Researcher: The target is ribonuclease VapC from Planctomycetota, the toxin half of a toxin-antitoxin pair. The binder is a 69-residue minibinder with three helices.
Target sequence: MAESNLILIDTCIWLPFFNRPHSDEKRHLDRLLDENRAAITGEVLYEILVGFRRNEQADWVASALFGVALIEPTWDEWRAGARLVRELRARGHSIPLTDVLLSAVALERGCAVYTIDPHFDLIPRLLKFHPE
Starting binder sequence: MSEEEIEADYDEVEYLLERLESGDGADFFDDDEFDFFFRDDGVDRREFISFFLRTLLELLSRPLRRLRA

Backbone model:
């Protein structure tokens, strides 16, 4: 499959997707979903599901997200993420480990990341999805 | 997951949305559901639940269309 065409969607995009009808994020993610270009990592799926208080609602959301590509990091991608954390720390940057891992997967696969979190601006060579 | 599970969830969410929009389902969700990750305090609760359920139906329909085509 053409994984390089996939856009890795950060958790912060899913919030307005579910709760803001007129957000740019809703409009752009809808387009990516229609094009079969949206993907999530397991950590993002986990964060989304934790956001629902009741198992029933979380299970609906899990069923709904089943059609979205789920990316599991490879052994080497886990290691690349750890190296990236150390690189960022050497530059004086403390970025959440989950954001660095998502970025490492994106870098290794040549995928862009869709996020509104400015932490990702600190990650060298990261491709970011710029909706237009 | 199976197509049957996705279909069952679609049907349940659709049913709840229909009841909510008809006025019968105003009490489907507790006051504290969705209270810290996916609820924007600036959005009316009924409006939020309606939008959330519609968004779920849109997501659920995508894999079903592909499986049924």
């Amino acid at each position: 499959m053409a994984e390089s065409n996939l856009i890795l969607i950060d958790t912060c995009i899913w919030l307005p997707f579910f709760n803001r009808p007129h957000s740019d994020e809703k409009r752009h993610l809808d387009r990516l979903l229609d094009e079969n270009r949206a993907a999530i990592t397991g950590e993002v799926l986990y964060e989304i599901l934790v956001g629902f208080r009741r198992n029933e609602q979380a299970d609906w959301v899990a069923s709904a997200l089943f059609g979205v590509a789920l990316i599991e990091p490879t052994w080497d991608e886990w290691r690349a993420g750890a190296r990236l954390v150390r690189e960022l720390r050497a530059r004086g940057h403390s970025i959440p480990l989950t954001d660095v891992l998502l970025s490492a997967v994106a870098l290794e696969r040549g995928c862009a990341v869709y996020t509104i979190d400015p932490h990702f601006d600190l990650i060298p060579r990261l491709l970011k999805f710029h909706p237009e | 997951m199976s197509e049957e599970e996705i279909e069952a969830d679609y049907d349940e969410v659709e049913y709840l949305l229909e009841r909510l929009e008809s006025g019968d389902g105003a009490d489907f969700f507790d006051d504290d559901e969705f209270d810290f990750f996916f609820r924007d305090d600036g959005v009316d609760r009924r409006e939020f639940i309606s939008f959330f359920l519609r968004t779920l139906l849109e997501l659920l329909s995508r894999p079903l269309r592909r499986l049924r085509a």
The site is mostly helical. Its greasy part includes Phe17, Phe18, Leu33, Trp60, Val61, Ala64 and Phe66, and charged residues such as Arg20, Lys26, Arg53, Arg54 and Glu56 lie around it. How firm is what we say about it?

Modeller: Every structure and every outcome here is computed, not measured, so whether any of these designs really binds is unknown.

Researcher: Start with binder helix 2 and Phe34His + Phe37Met + Phe38Ser. In the starting design, Phe34 packs against the target's Gln57, Phe37 against Gly51, and Phe38 against Phe18 and Phe52. What happens when all three change?

Modeller: The variant ranks level with the starting design, which stays the best so far. His34 now lies against the target's Phe52 and Arg53 and hydrogen-bonds to the Arg53 backbone. Met37 meets Phe52, and the backbone of Ser38 hydrogen-bonds to Asn19 and Arg20. Binder Glu33, however, loses its salt bridge with Arg54. Gains and losses may simply offset each other.

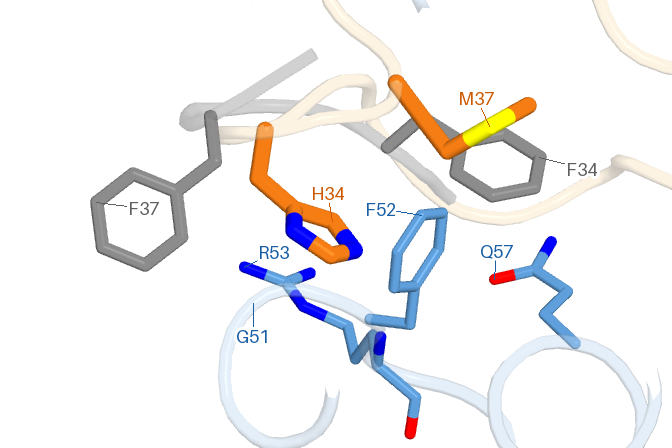
Phe34His and Phe37Met near the target's Gly51, Phe52, Arg53 and Gln57; the old side chains are gray, the new ones orange and the target's residues blue. Throughout, dashed lines are the polar contacts of just the one model drawn; the text follows the consensus of the predictions, so the two can differ.

Researcher: Now helix 3, with Phe52Val. Binder Phe52 packs on the target's Phe18, Phe52 and Val61. Does a smaller greasy residue serve as well?

Modeller: It underperforms in silico, and the change is dropped. Val52 keeps only a faint touch on the target's Phe18. Valine is smaller and has no aromatic ring, so it probably covers too little of this greasy patch.

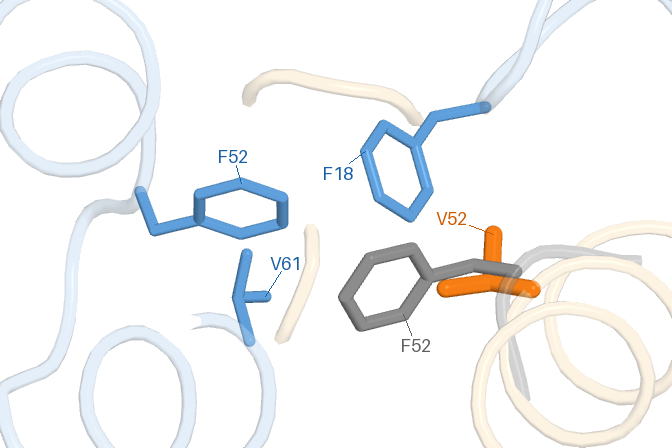
Phe52Val beside the target's Phe18, Phe52 and Val61.

Researcher: Next is Glu12Arg + Leu60Met. Glu12, on helix 1, packs on and hydrogen-bonds to the target's Trp60, but sits close to Glu56, which has the same charge. Leu60, on helix 3, packs on Ser63 and Ala64. What does the pair do?

Modeller: The pair is expected to enhance affinity and becomes the best design so far. Arg12 forms a salt bridge with Glu56 and still packs on Trp60. Met60 keeps Ser63 and Ala64 and adds Trp60, which binder Leu53 now reaches too. Replacing a repulsion with an attraction is a likely contributor, but the two changes came together, so neither can take the credit.

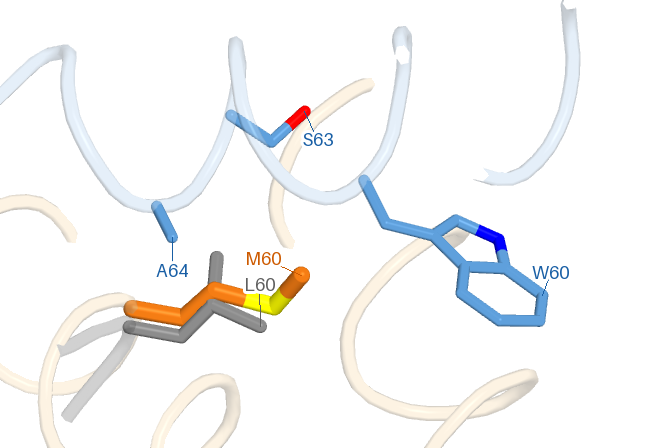
Leu60Met beside the target's Trp60, Ser63 and Ala64.

Researcher: What about Asp40Asn, on helix 2? In the current model Asp40 has no steady contact, though the target's Arg20 is nearby.

Modeller: No real difference is predicted, so the best design so far keeps Asp40. Asn40 only grazes Arg20. Elsewhere, binder Glu33 regains a salt bridge with Arg54 and Phe38 packs on Asn19, yet the ranking does not move. With no steady contact at stake, removing the charge may cost little.

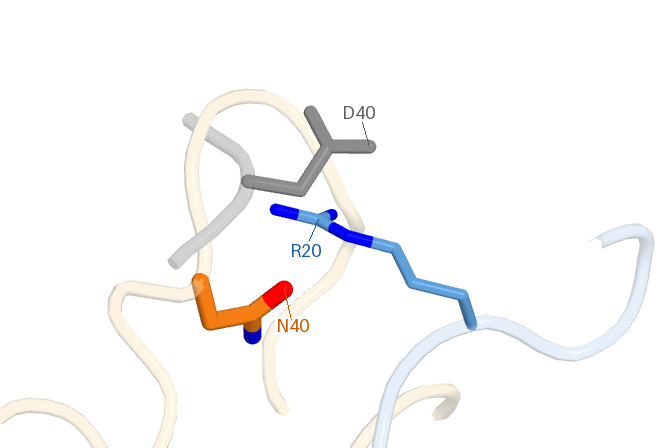
Asp40Asn near the target's Arg20.

Researcher: Then Phe52Tyr + Arg62His, both on helix 3. Binder Phe52 packs on the target's Phe18 and Phe52. Arg62 packs on Leu33 and hydrogen-bonds to its backbone and to Asn36. Can tyrosine stand in for phenylalanine here?

Modeller: Not in this combination: the variant ranks worse and is set aside. Tyr52 holds on to both phenylalanines, but His62 barely reaches Leu33 and Asp34, and binder Leu53 drops off Trp60. The lost hydrogen bonds of Arg62 may matter most, though the tyrosine's added polarity can't be ruled out.

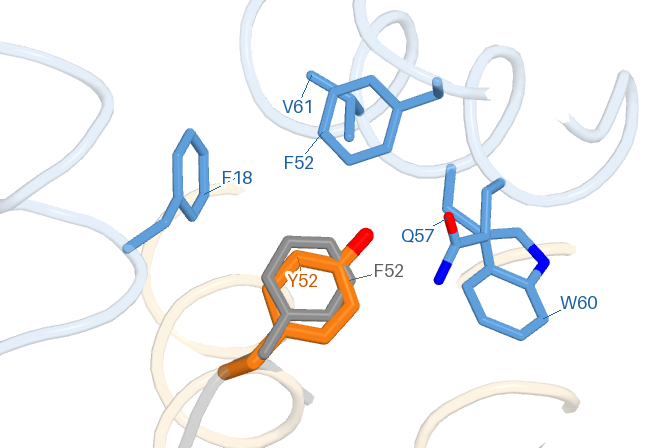
Phe52Tyr among the target's Phe18, Phe52, Gln57, Trp60 and Val61.

Researcher: Val43Leu is in the loop between helices 2 and 3, where Val43 has no steady contact. Does a larger side chain find one?

Modeller: It doesn't, and the variant performs on a par with the best design so far, which is kept. Leu43 has no steady contact either. Binder Glu33 pairs with Arg54 again, without visible benefit. Swapping one greasy residue for another away from the target would be expected to matter little.

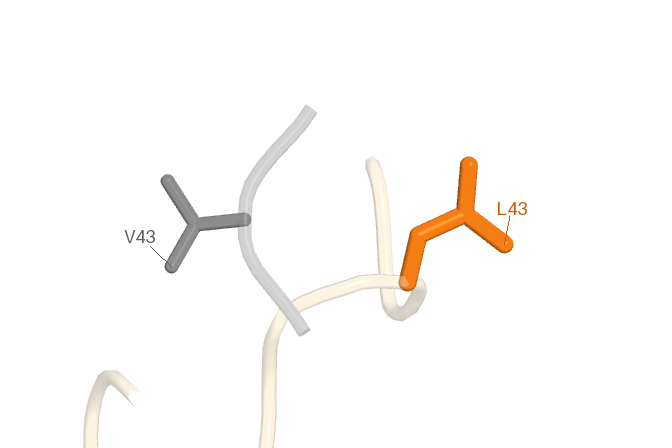
Val43Leu in the binder's loop, with no target residue close enough to be drawn.

Researcher: A bolder variant is Leu16Glu + Leu56Met + Leu59Glu. Leu16, on helix 1, packs on the target's Trp60. On helix 3, Leu56 packs on Phe18, Trp60 and Val61, and Leu59 on Phe17, Phe18, Leu33 and Ala64. What do two acids do here?

Modeller: The modelled interaction gets much weaker, and all three changes are dropped. Glu16 hardly meets Trp60. Glu59 keeps Phe17 and Ala64 but loses Phe18 and Leu33, and it sits near the target's Asp30, a like charge. Met56 still packs on Trp60 and Val61, and adds Ala64. The likeliest reason is that charged side chains suit greasy surroundings poorly, though the three changes aren't separated.

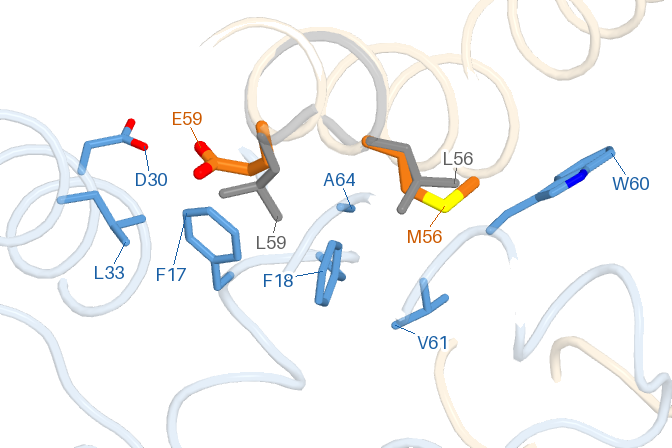
Leu56Met and Leu59Glu among the target's Phe17, Phe18, Asp30, Leu33, Trp60, Val61 and Ala64.

Researcher: Further along helix 3, Pro63 packs on the target's Gly67. What does Pro63Ala do?

Modeller: It outperforms the previous best in silico and is carried forward. Ala63 itself makes only slight contact with Ser63, Ala64 and Gly67, but binder Leu67 now packs on the target's Phe66. Alanine suits a helix better than proline does, which may help the end of helix 3 settle.

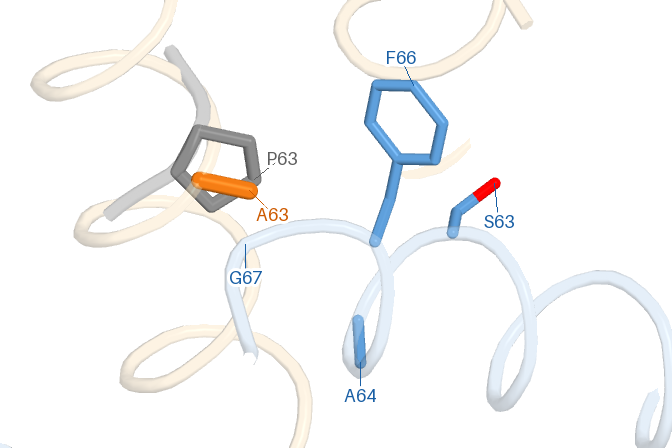
Pro63Ala near the target's Ser63, Ala64, Phe66 and Gly67.

Researcher: Now Asp9Phe + Phe38Pro + Leu56Pro. Asp9, on helix 1, packs on Trp60 and Ser63 and hydrogen-bonds to Ser63. Phe38 has no steady contact, while Leu56 packs on Phe18, Trp60 and Val61.

Modeller: This is expected to be a far weaker binder, and the best design so far is unchanged. The model can't place the variant reliably on the target, so its contacts can't be read. Proline tends to disrupt helices, and here two land inside them; that is the probable cause, although Asp9Phe is not tested apart from them.

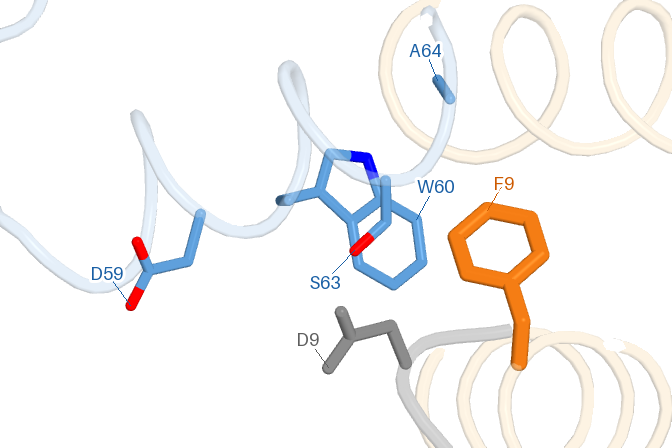
Asp9Phe near the target's Asp59, Trp60, Ser63 and Ala64.

Researcher: Val13, on helix 1, packs on the target's Trp60, and Leu67, near the binder's end, on Phe66. Would Val13Phe + Leu67Met strengthen those contacts?

Modeller: The prediction points firmly the other way: the variant ranks far worse and is rejected. Phe13 still packs on Trp60, but Met67 barely touches Phe66. Binder Ile6 loses Ser63, Asp9 loses its packing on Trp60 and Ser63, and Glu33 comes close to Glu56, a like charge. The bulkier Phe13 may push its neighbours out of place, but the two changes are not separated.

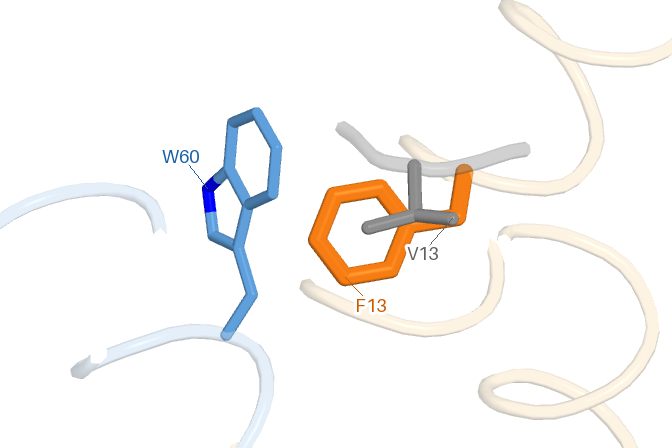
Val13Phe beside the target's Trp60.

Researcher: Next, Asp32Tyr + Asp40Asn. Asp32, in the loop before helix 2, packs on and forms a salt bridge with the target's Arg53. Asp40 has no steady contact.

Modeller: Predicted affinity stays about where it was, and neither change is kept. Tyr32 has no steady contact, so the salt bridge is gone. Asn40 gains a hydrogen bond to the backbone of Asn19, while binder Glu33 loses one to Gln57. The new bond may partly make up for the lost charge pair.

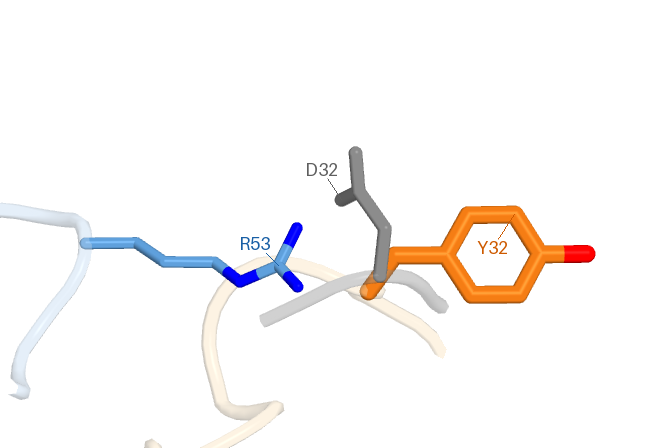
Asp32Tyr near the target's Arg53.

Researcher: Arg12 pairs with the target's Glu56 and packs on Trp60. What follows from Arg12Pro?

Modeller: A large predicted loss of affinity, so Arg12 stays. Pro12 has no steady contact, and binder Met1 and Ile6 lose packing on Ser63, Met1 on Phe66 as well. Proline carries no charge to pair with Glu56 and fits poorly inside a helix; either could contribute.

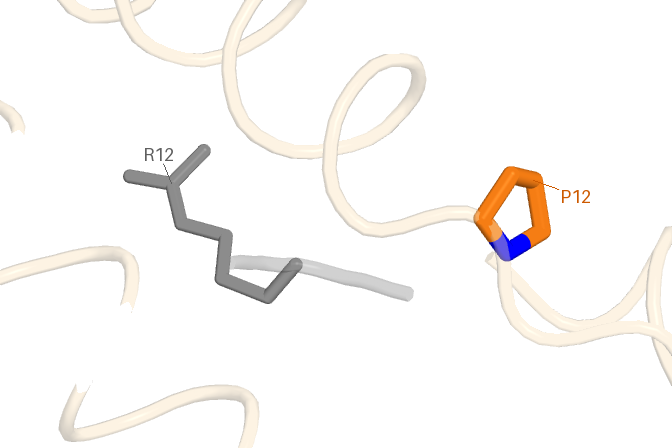
Arg12Pro on binder helix 1, with no target residue close enough to be drawn.

Researcher: Val13Ala + Arg66Tyr goes smaller on helix 1. On helix 3, Arg66 hydrogen-bonds to the backbone of the target's Gly67.

Modeller: The variant ranks worse, and the best design so far stands. Ala13 still packs on Trp60, whereas Tyr66 has no steady contact. Losing the hydrogen bond of Arg66 is the more visible cost, but the smaller residue at 13 may share the blame.

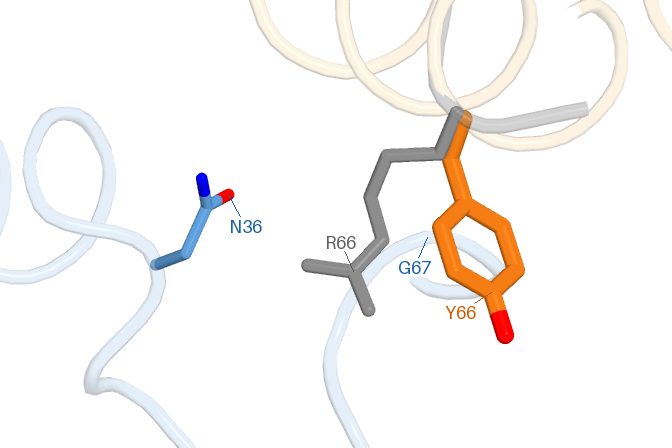
Arg66Tyr near the target's Asn36 and Gly67.

Researcher: Now Phe37Leu + Asp41Ser + Val43Leu. Phe37 packs on the target's Leu15, Gly51 and Phe52. Asp41, also on helix 2, and Val43, in the loop after it, have no steady contacts.

Modeller: Together they are expected to give a stronger binder, and this becomes the best design so far. Leu37 packs on Leu15, Phe18, Asn19 and Phe52, and its backbone hydrogen-bonds to Asn19. Ser41 packs on Asn19, Leu43 on Pro21, and the backbone of Asp40 hydrogen-bonds to Arg20. Small or greasy uncharged side chains seem to suit this edge, but the credit is shared; Val43Leu alone made no difference in an earlier background.

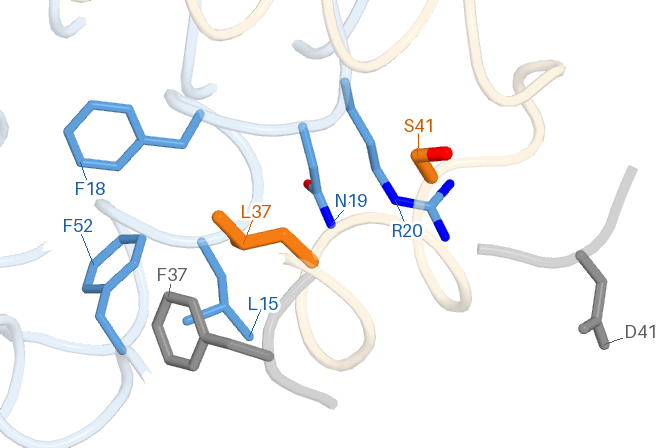
Phe37Leu and Asp41Ser near the target's Leu15, Phe18, Asn19, Arg20 and Phe52.

Researcher: Arg66 packs on the target's Gly67 and hydrogen-bonds to its backbone. Does Arg66Lys keep that?

Modeller: It does, and the ranking is essentially unchanged, so Arg66 remains. Lys66 makes the same contacts, while binder Met1 loses Ala62. Both side chains are long and positively charged, which probably explains the tie.

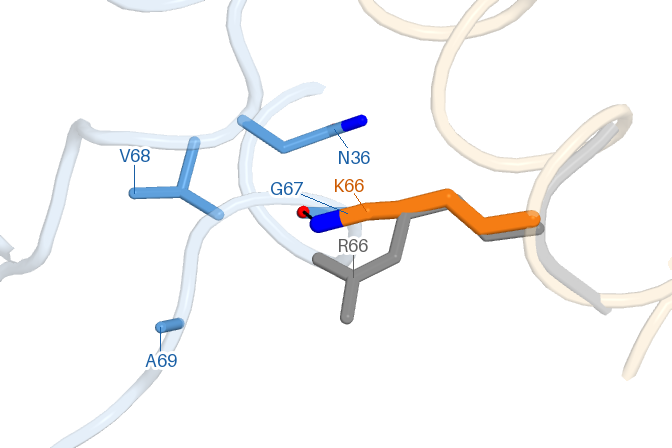
Arg66Lys near the target's Asn36, Gly67, Val68 and Ala69.

Researcher: Phe34 comes up again, this time as Phe34Ile alone. It packs on the target's Gln57.

Modeller: The change is expected to reduce affinity and isn't adopted. Ile34 has no steady contact. Binder Glu33 loses its hydrogen bond to Gln57, and Asp40 its salt bridge with Arg20. Isoleucine lacks the flat aromatic ring that may suit Gln57.

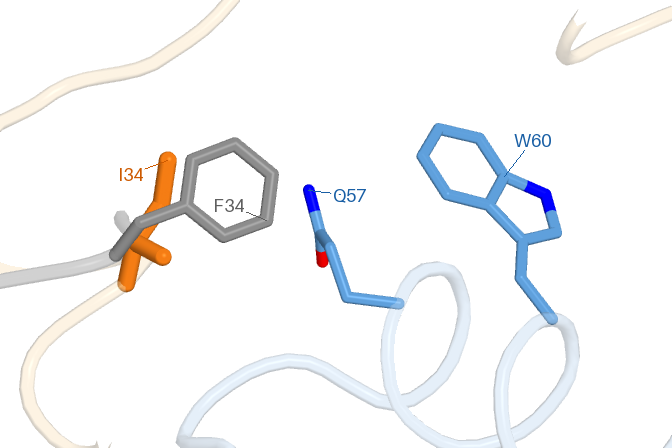
Phe34Ile near the target's Gln57 and Trp60.

Researcher: Finally, Asp32Glu + Arg66Lys. Asp32 packs on and pairs with Arg53, and Arg66 holds Gly67 as before.

Modeller: The two designs come out even, so the best design so far is retained. Glu32 keeps the packing and the salt bridge with Arg53. Lys66 keeps Gly67 and adds a hydrogen bond to Asn36. Each change preserves the charge, which fits the lack of movement.

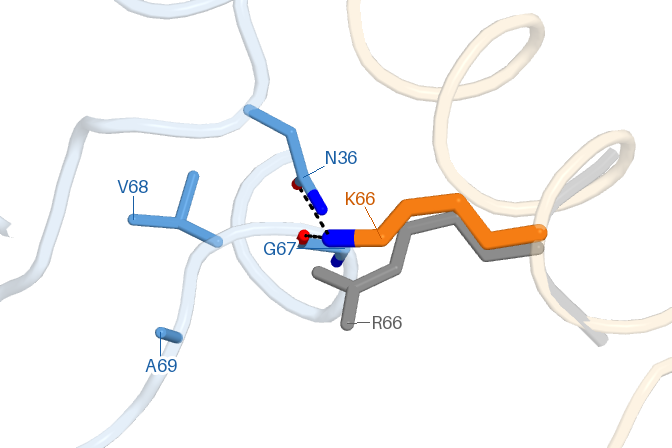
Arg66Lys near the target's Asn36, Gly67, Val68 and Ala69.

Researcher: So which design finishes on top, and what sets it apart?

Modeller: The one carrying Glu12Arg, Leu60Met, Pro63Ala, Phe37Leu, Asp41Ser and Val43Leu. It ranks far better than the starting design, with a confidently predicted interface.
Final binder sequence: MSEEEIEADYDRVEYLLERLESGDGADFFDDDEFDFLFRDSGLDRREFISFFLRTLLELMSRALRRLRA

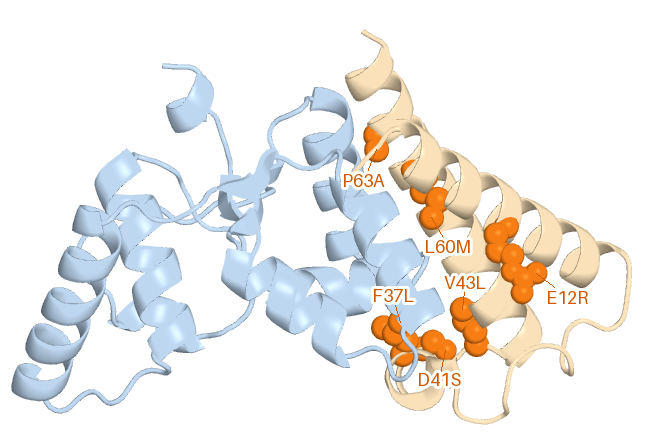
The whole final complex, target pale blue and binder pale orange, with the side chains that differ from the start shown as orange spheres.

Researcher: What does this target want from a binder?

Modeller: The predictions favor a greasy core on helix 3. Position 52 needs a large aromatic: valine alone ranks worse, and tyrosine is unproven because it was tried only alongside Arg62His. Leu56 and Leu59, with Leu16 on helix 1, cover the target's Phe17, Phe18, Leu33, Trp60 and Val61. Acids at 16 and 59 look like a poor choice, though they were tried together.

Researcher: And around that core?

Modeller: Position 12 favors arginine, facing Glu56 and Trp60, though its gain came alongside Met60. Position 66 accepts arginine or lysine; tyrosine fared worse, but with Val13Ala. Val13 is best left alone, since both replacements came in losing pairs. Position 34 favors phenylalanine over isoleucine, while histidine was neutral in a triple change. Leu37, Ser41 and Leu43 work as a set, and alanine beats proline at 63.

Researcher: Where is there freedom, and what should be avoided?

Modeller: Position 40 tolerates asparagine. Position 32 can pair with Arg53 through aspartate or glutamate, yet losing that pair cost nothing overall when Asp40Asn came with it. The thing to avoid most is proline within the helices: each variant that introduced it ranked far worse.